Shaping a small binder to a TonB surface

How can a small protein displace water from a surface where oily side chains lie among charged ones? Covering the oily parts usually pays, but a polar group cut off from water needs a new partner. That is the problem posed by this site on the energy transducer TonB from an unclassified Sphingomonas, here approached with an 86-residue minibinder. Nothing below rests on measurement: all structures and effects are predicted.

Target sequence: MTFSPALIFLGLVLGAQAPAPDPAPLGPGWQAVSLPDGAELRYLPPPVSEADYPARARRIDAQGTSLLRLQVDPSGKIRDCAIARSSGFPVLDEHACLLYRSRARFEPRGMTQTITLHAPLTWRLEDPPPPPPATPPGGQ

Starting binder: MKRIKIVQNPAAQISPDENGNIISLNAEEMYKAMGGDPDDDDPEILAIMQEMERLAAEGKSSAIEPIFDLMERLQQILNRRRAERQ

Predicted structure:
């Protein structure tokens, strides 16, 4: 009986995983989303201040929450930014996507597919705090 | 003259499931970001936050719209409470 199986030892060296480093702590303002199979997306929402409130919005006292729907690919790039829920003011909604596209950072870790991230951005107008009561001058 | 307050709500986050969507939600942090008082024990506020967390725990993409409907309702309650205090 002559059966000579060709022994092809495909030495698949599975890439040895380097020892996992200790997880770095999140920096200020960073958030983390746990993903399947131990993957993670770390991200930094856009740094914003009152100076970023659009002048057009100030003229009409626009306020509210824009809810964005972002698609983030495994390289950390935003592939799409859509308005999932409007703030009621297009000037705020459009500005929110601009801020995310220009200033947000995404650091995928072990991520293998595009994910959908819903991200709110709220502008709120507040009355100023009342001034402290005046201290009366000493009586005469 | 009104002051501008910017709030970057920390986490209405969605991660993939088998169907490509996962919901990561901390309702208390979202409520605080909306200007809510964490010591407020109004049962309607508490029920809304509990339902948002229940829907997020299901992890289905069909929960996204109801969660944000509840968030909008929560904002309306907070706006009403603010007006009543004036």
């Amino acid at each position: 009986m002559t059966f000579s199986p060709a022994l092809i030892f495909l030495g698949l060296v599975l890439g040895a995983q380097a020892p996992a480093p200790d997880p770095a702590p999140l920096g200020p303002g960073w958030q983390a989303v746990s993903l399947p199979d131990g993957a993670e997306l770390r991200y930094l929402p856009p740094p914003v201040s009152e100076a970023d409130y659009p002048a057009r919005a100030r003229r009409i006292d626009a306020q509210g929450t824009s809810l964005l729907r972002l698609q983030v690919d495994p390289s950390g790039k935003i592939r799409d930014c859509a308005i999932a829920r409007s703030s009621g003011f297009p000037v705020l909604d459009e500005h929110a996507c601009l801020l995310y596209r220009s200033r947000a950072r995404f650091e995928p870790r072990g991520m293998t597919q595009t994910i959908t991230l819903h991200a709110p951005l709220t502008w709120r107008l507040e009355d100023p705090p009342p001034p402290p009561p005046a201290t009366p001058p000493g009586g005469q | 003259m009104k002051r501008i307050k910017i709030v970057q709500n920390p986490a209405a986050q969605i991660s993939p499931d088998e169907n490509g969507n996962i919901i990561s939600l901390n309702a208390e942090e979202m409520y605080k970001a909306m200007g809510g008082d964490p010591d407020d024990d109004d049962p309607e506020i508490l029920a809304i936050m509990q339902e948002m967390e229940r829907l997020a725990a299901e992890g289905k993409s069909s929960a996204i719209e109801p969660i944000f409907d509840l968030m909008e309702r929560l904002q309306q309650i907070l706006n009403r409470r603010r007006a009543e205090r004036q």

Each step mutates the binder and compares it with the parent sequence, the best design so far.

How does the Asn21 to Ser variant fare against the target? Prediction: about as well as the parent sequence. The mutation shortens a polar loop residue, but neither version settles into a reliable placement on TonB, so there are no contacts to interpret. The starting sequence stays.

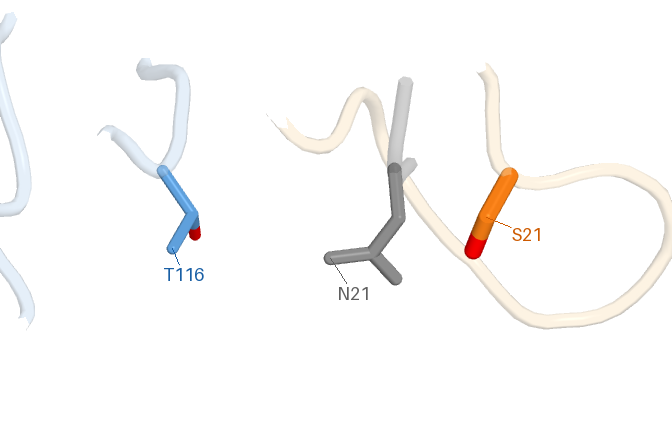
Asn21 to Ser near target Thr116, with the old side chain gray, the new one orange and target residues blue. Only one of the repeated predictions is pictured each time, with dashes for its possible hydrogen bonds; some don't hold up in repeat predictions, and the text doesn't count them.

What would you expect Met1 to Val with Phe68 to Met to do to binding? Prediction: probably weaken it. One mutation is at the chain's tip, and the other removes an aromatic ring from the third helix. The placement remains uncertain, leaving the decline unexplained. Neither is kept.

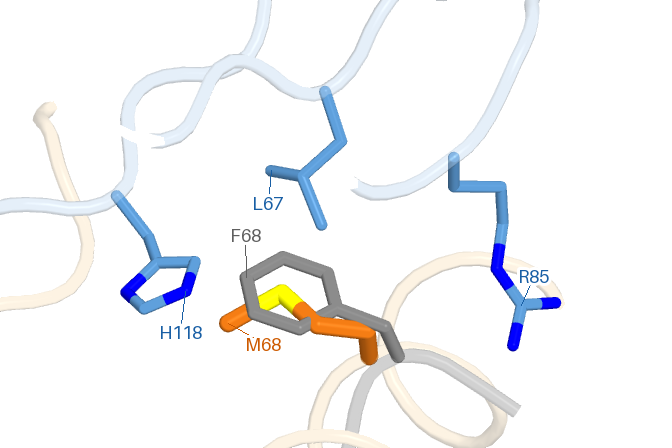
Phe68 to Met, with target Leu67, Arg85 and His118.

Does binding survive Ile4 to Pro with Met34 to Gln? Prediction: yes, and it improves. A defined pose now appears. Pro4, in the binder's first strand, nestles against target Glu50, Tyr53 and Arg58, where its compact, rigid ring may suit the space. Gln34, in the first helix, has no lasting contact. This step cannot divide the credit, and both mutations enter the parent sequence.

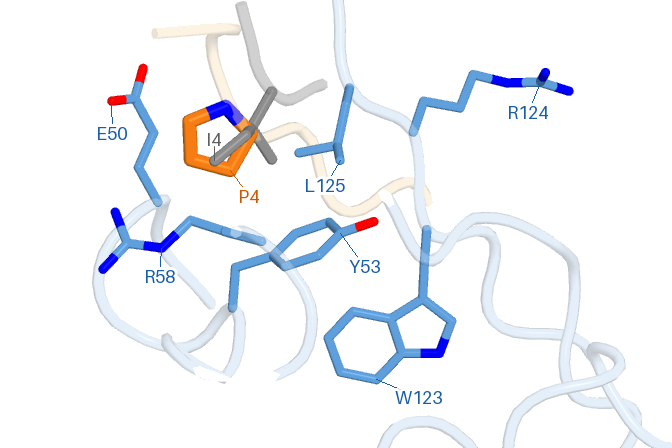
Ile4 to Pro, with target Glu50, Tyr53, Arg58 and Trp123 to Leu125.

Is binding stronger or weaker with Gln8 to Ile? Prediction: stronger. This loop glutamine hydrogen-bonds to the backbone of target Pro46 and touches Pro46 and Leu121. Isoleucine gives up the bond but extends the packing to target Pro45 and Val48, while binder Asn9 gains backbone pairing with target Pro120. An oily side chain seems the better match for this oily patch. Ile8 is kept.

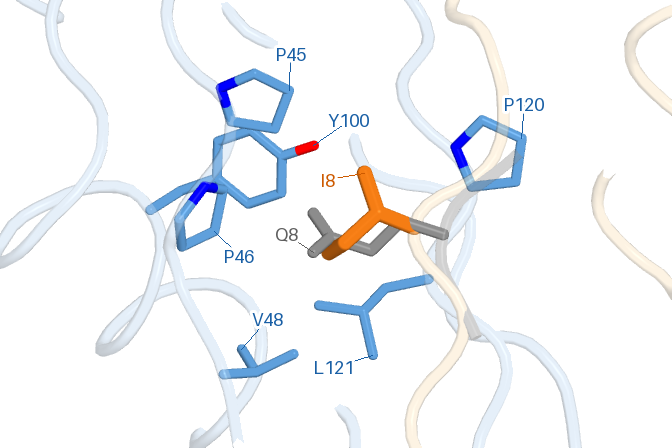
Gln8 to Ile, with target Pro45, Pro46, Val48 and Leu121.

Does Arg82 to Phe make the binder bind better? Prediction: no, it binds worse. In the third helix, Arg82 lies against target Arg124, so removing its charge might seem helpful. But phenylalanine loses that packing and only grazes target Pro129, and binder Gln34 and Gln75 lose hydrogen bonds to target Thr122 and Thr65. Those losses may outweigh the relief from repulsion. Arg82 stays.

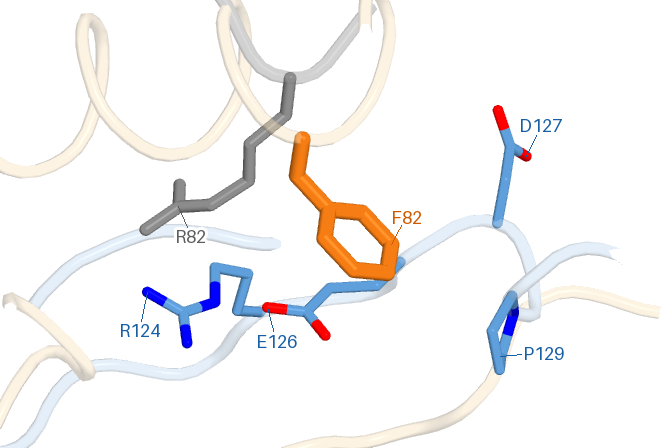
Arg82 to Phe, with target Arg124, Glu126 and Pro129.

How does the variant with Lys2 to Asn and Ile8 to Tyr fare? Prediction: far worse. Near the chain's start, Lys2 rests on target Leu125 and Glu126, and asparagine loses that support. Tyr8 only skims the patch that isoleucine fills, perhaps because its ring is too large. Either mutation could be responsible, and both are dropped.

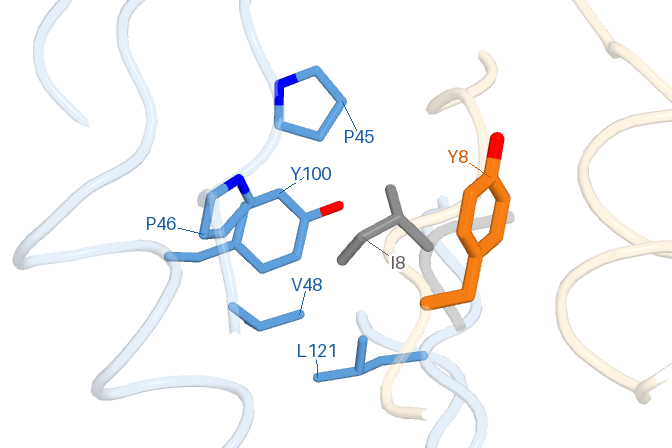
Ile8 to Tyr, with target Pro45, Pro46, Val48 and Leu121.

What is Ile14 to Leu likely to do to binding? Prediction: probably weaken it. Both residues, in the second strand, touch target His118, but leucine loses the backbone hydrogen bond to target Thr116. Isoleucine branches close to the backbone and favors strand geometry, which may matter in this setting. The parent sequence is unchanged.

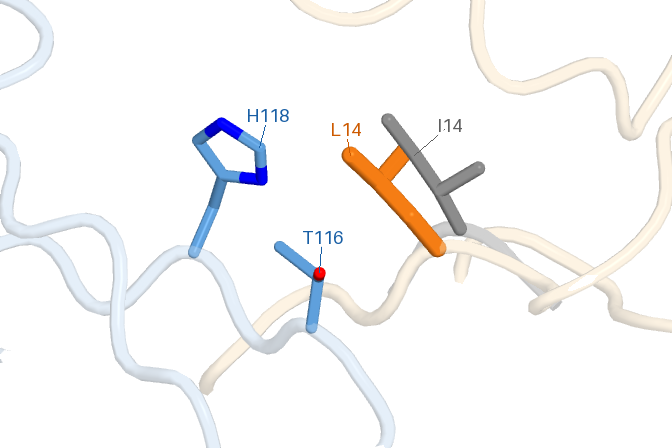
Ile14 to Leu, with target Thr116 and His118.

Does binding come through Gln34 to Met intact? Prediction: no, it weakens sharply. In the current parent sequence, Gln34 hydrogen-bonds to target Thr122 and Arg124. Methionine lacks the amide for this and merely brushes Arg124. This reversal isolates one of the earlier paired mutations and suggests that the polar side chain matters here. Gln34 stays.

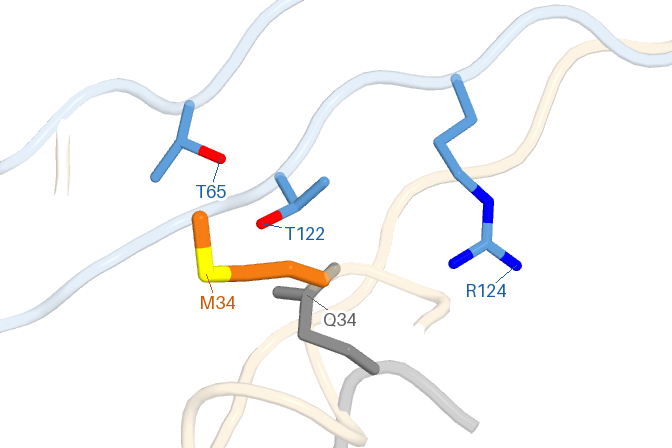
Gln34 to Met, with target Thr65, Thr122 and Arg124.

Stronger or weaker: which describes binding after Pro16 to Thr? Prediction: stronger. Pro16, in the second strand, makes only glancing contact with target Pro36 and Gln113. Threonine forms a backbone hydrogen bond with target Thr116, plausibly because it favors strands and has the backbone NH that proline lacks. The pose adjusts, with binder Arg3 gaining a salt bridge to target Glu50 and binder Gln13 a hydrogen bond to target Tyr43. Thr16 is carried forward.

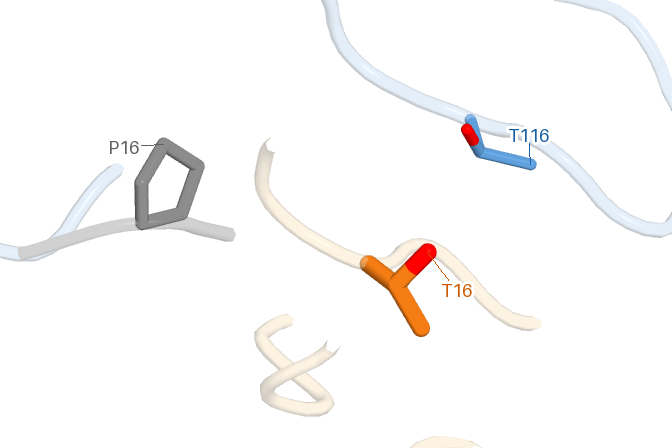
Pro16 to Thr beside target Thr116, with the old binder laid onto the new pose.

Do Arg3 to Glu and Pro4 to Asp improve binding? Prediction: no, it is much worse. Glu3 keeps the first strand's backbone bond to target Glu126 but loses the salt bridge with target Glu50. Asp4 gains a bridge to target Arg58, yet also brings negative charge close to Glu50. The pair probably makes this stretch too acidic, and is discarded.

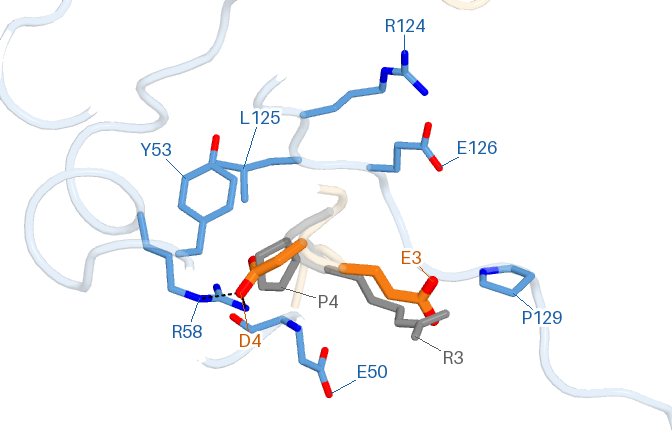
Arg3 to Glu and Pro4 to Asp, with target Glu50, Tyr53, Arg58 and Glu126.

How does Ile14 to Leu fare now that Thr16 is present? Prediction: it fares worse. Position 14 now pairs with the backbone of target His118, and both residues keep that bond. The contacts offer no explanation for the difference. Ile14 stays.

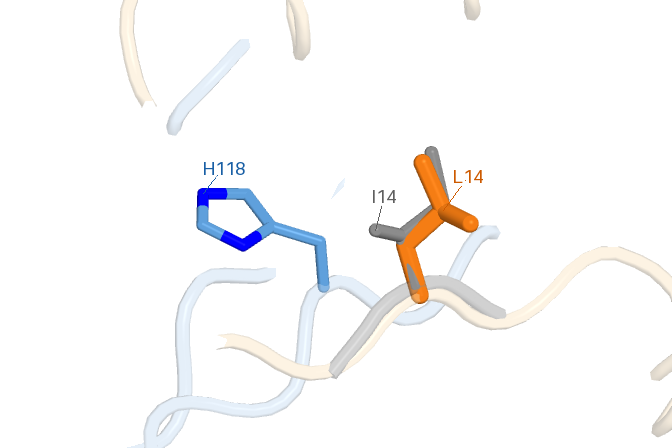
Ile14 to Leu, with target His118.

What would you expect from Val7 to Tyr? Prediction: much weaker binding. Tyrosine preserves the first strand's backbone bond to target Thr122, leans on target Arg124 and hydrogen-bonds to target Glu126. Binder Glu18, far along the chain, loses a bond to target Gln113, but the contacts hardly account for so large a decline. Added contacts need not mean a better design, and Val7 stays.

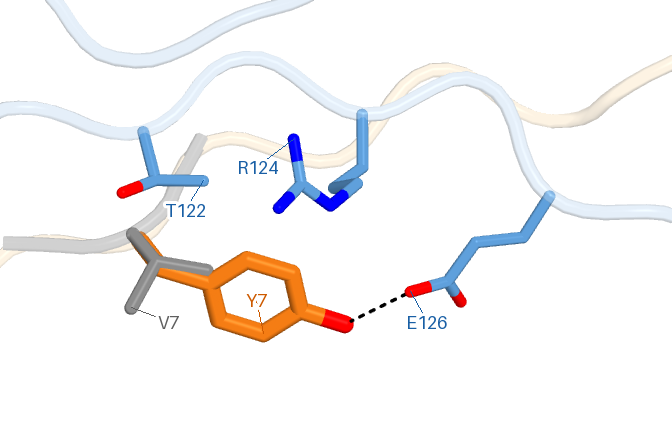
Val7 to Tyr, with target Thr122, Arg124 and Glu126.

Does binding survive Lys2 to Arg, Gln13 to Ser and Asp69 to Ser intact? Prediction: no, it weakens. Arg2 adds a salt bridge to target Asp61. However, Ser13 seems too short to keep the loop glutamine's hydrogen bonds to target Tyr43 and Tyr100, and in the third helix Ser69 trades a salt bridge with target Arg85 for a hydrogen bond. The losses may outweigh the gain. None is kept.

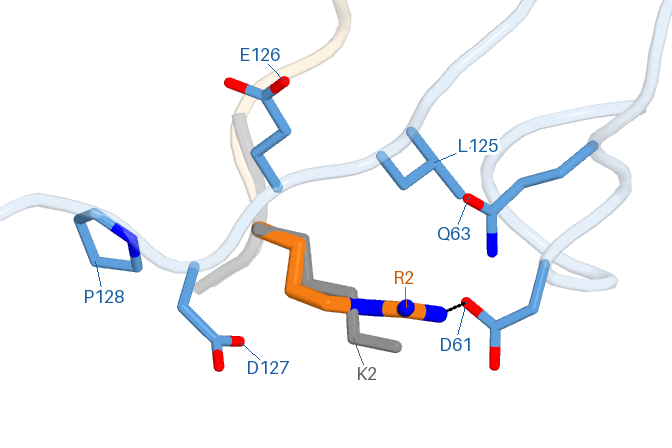
Lys2 to Arg, with target Asp61, Leu125 and Glu126.

Is binding stronger or weaker with Ile14 to Leu, Ser15 to Leu and Arg82 to Phe together? Prediction: stronger. In the second strand, Leu15 packs against target Val33 and Ile115, which serine scarcely reaches, and Leu14 adds packing and hydrogen bonding with target His118. Position 82 has no persistent contact before or after. Since the other mutations each did worse alone in earlier parent sequences, Leu15 covering an oily surface is a tempting explanation, but it is never tested by itself. All three are kept.

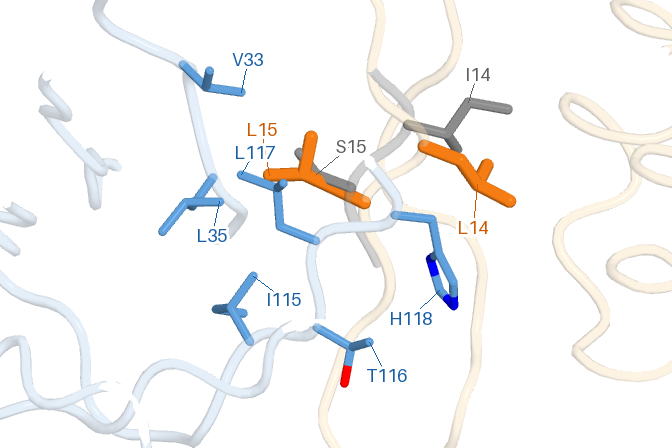
Ile14 to Leu and Ser15 to Leu, with target Val33, Ile115 and His118.

Do Arg3 to Val and Glu65 to Ile help the binder bind? Prediction: no, binding goes down. Val3 keeps its backbone pairing and touches target Pro128, but the salt bridge to target Glu50 is gone. In the third helix, Ile65 gives up the bridge to target Arg85 for only faint contact. Both losses plausibly contribute, and the charged residues stay.

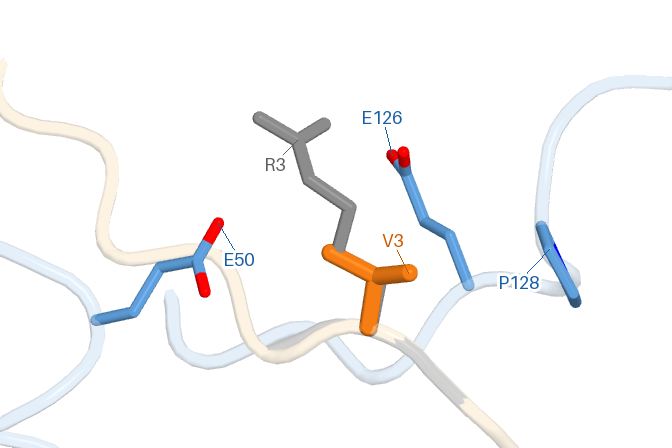
Arg3 to Val, with target Glu50, Glu126 and Pro128.

How does the variant with Leu14 to Tyr and Glu65 to Tyr compare? Prediction: it fares far worse. Tyr14 still lies on target His118 but loses some hydrogen bonding to it. Tyr65 contacts target Leu67 and Ala84, bonding to the latter's backbone, at the price of the Arg85 salt bridge. Both variants that remove the charge at position 65 do worse, though each carries another mutation. The parent sequence stands.

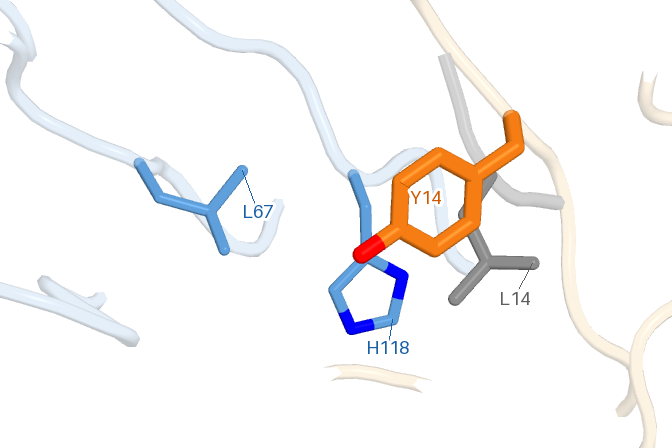
Leu14 to Tyr, with target Leu67 and His118.

What should Arg73 to Gln with Asn79 to Asp do to binding? Prediction: probably strengthen it. Neither original residue, both in the third helix, holds a steady contact, and nor does Gln73. Asp79 forms a salt bridge with target Arg124, and binder Phe82 now settles against the same arginine. That charge pairing is the likelier cause, although the mutations are not separated. Both join the parent sequence.

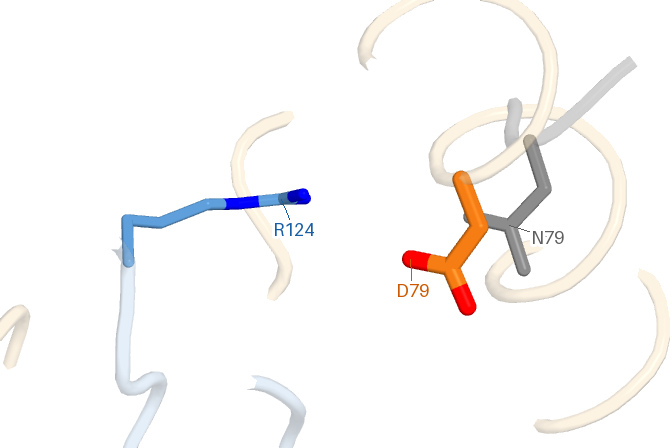
Asn79 to Asp, with target Arg124.

Does binding survive Met30 to Ile intact? Prediction: no, it weakens greatly. Met30 reaches from the first helix to target Pro120, and isoleucine loses that contact. Binder Ala12 also leaves Pro120, and binder Leu14 loosens its hold on target His118. Methionine's long, flexible chain may fit where a shorter, branched one cannot. Met30 stays.

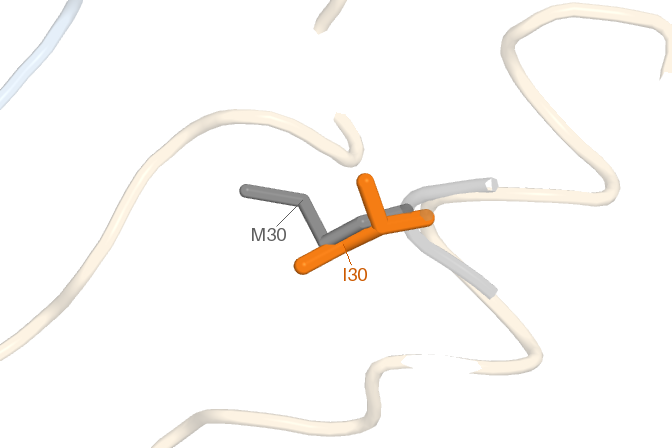
Met30 to Ile, with the old binder laid onto the new pose and no target residue near enough to draw.

Is binding stronger or weaker with Val7 to Tyr and Ala12 to Pro? Prediction: weaker. Tyr7 again reaches target Arg124 and Glu126. In the following loop, Pro12 touches target Val33 and Tyr43 where alanine touches Pro120, and binder Gln13 loses its hydrogen bond to Tyr43. The loop may be displaced, but tyrosine also did poorly alone, so the cause is uncertain. Neither is kept.

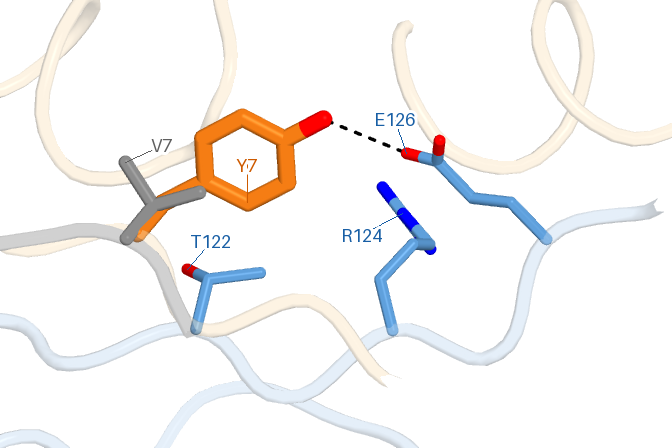
Val7 to Tyr, with target Thr122, Arg124 and Glu126.

The best design overall carries Pro4, Ile8, Leu14, Leu15, Thr16, Gln34, Gln73, Asp79 and Phe82. It is predicted to bind far better than the start, with a confidently modelled interface.

Final binder: MKRPKIVINPAAQLLTDENGNIISLNAEEMYKAQGGDPDDDDPEILAIMQEMERLAAEGKSSAIEPIFDLMEQLQQILDRRFAERQ

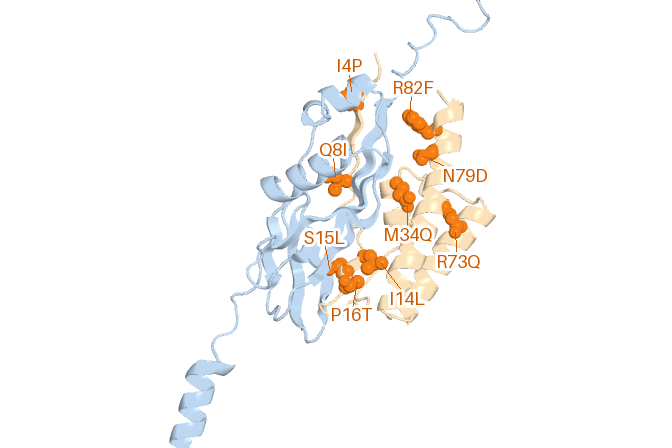
The final complex, with the target pale blue, the binder pale orange and side chains that differ from the start as orange spheres.

What does this target want from a binder? The predictions favor backbone pairing along its strand from Thr116 to Glu126, supplied by binder positions 3, 5, 7, 14 and 16, with threonine preferred to proline at 16. They also favor well-fitted nonpolar side chains: binder Pro4 against target Tyr53, Ile6 and Ile8 around target Val48 and Leu121, Leu15 on target Val33, and Met30 on target Pro120.

Around that core, the models favor matched polar groups. Binder Arg3 meets target Glu50, Gln13 bonds to target Tyr43, and position 34 does better as glutamine than methionine. Acidic residues on the third helix meet the target's arginines, with 65, 69 and 72 at Arg85 and 79 at Arg124.

The predictions discourage tyrosine at 7 and isoleucine at 30. Less certainly, since these mutations come in combinations, they argue against tyrosine at 8 or 14, acids at 3 and 4, and trading salt bridges for nonpolar contact. Context matters too: Leu14 and Phe82 each lower predicted binding alone, yet both belong to the best design.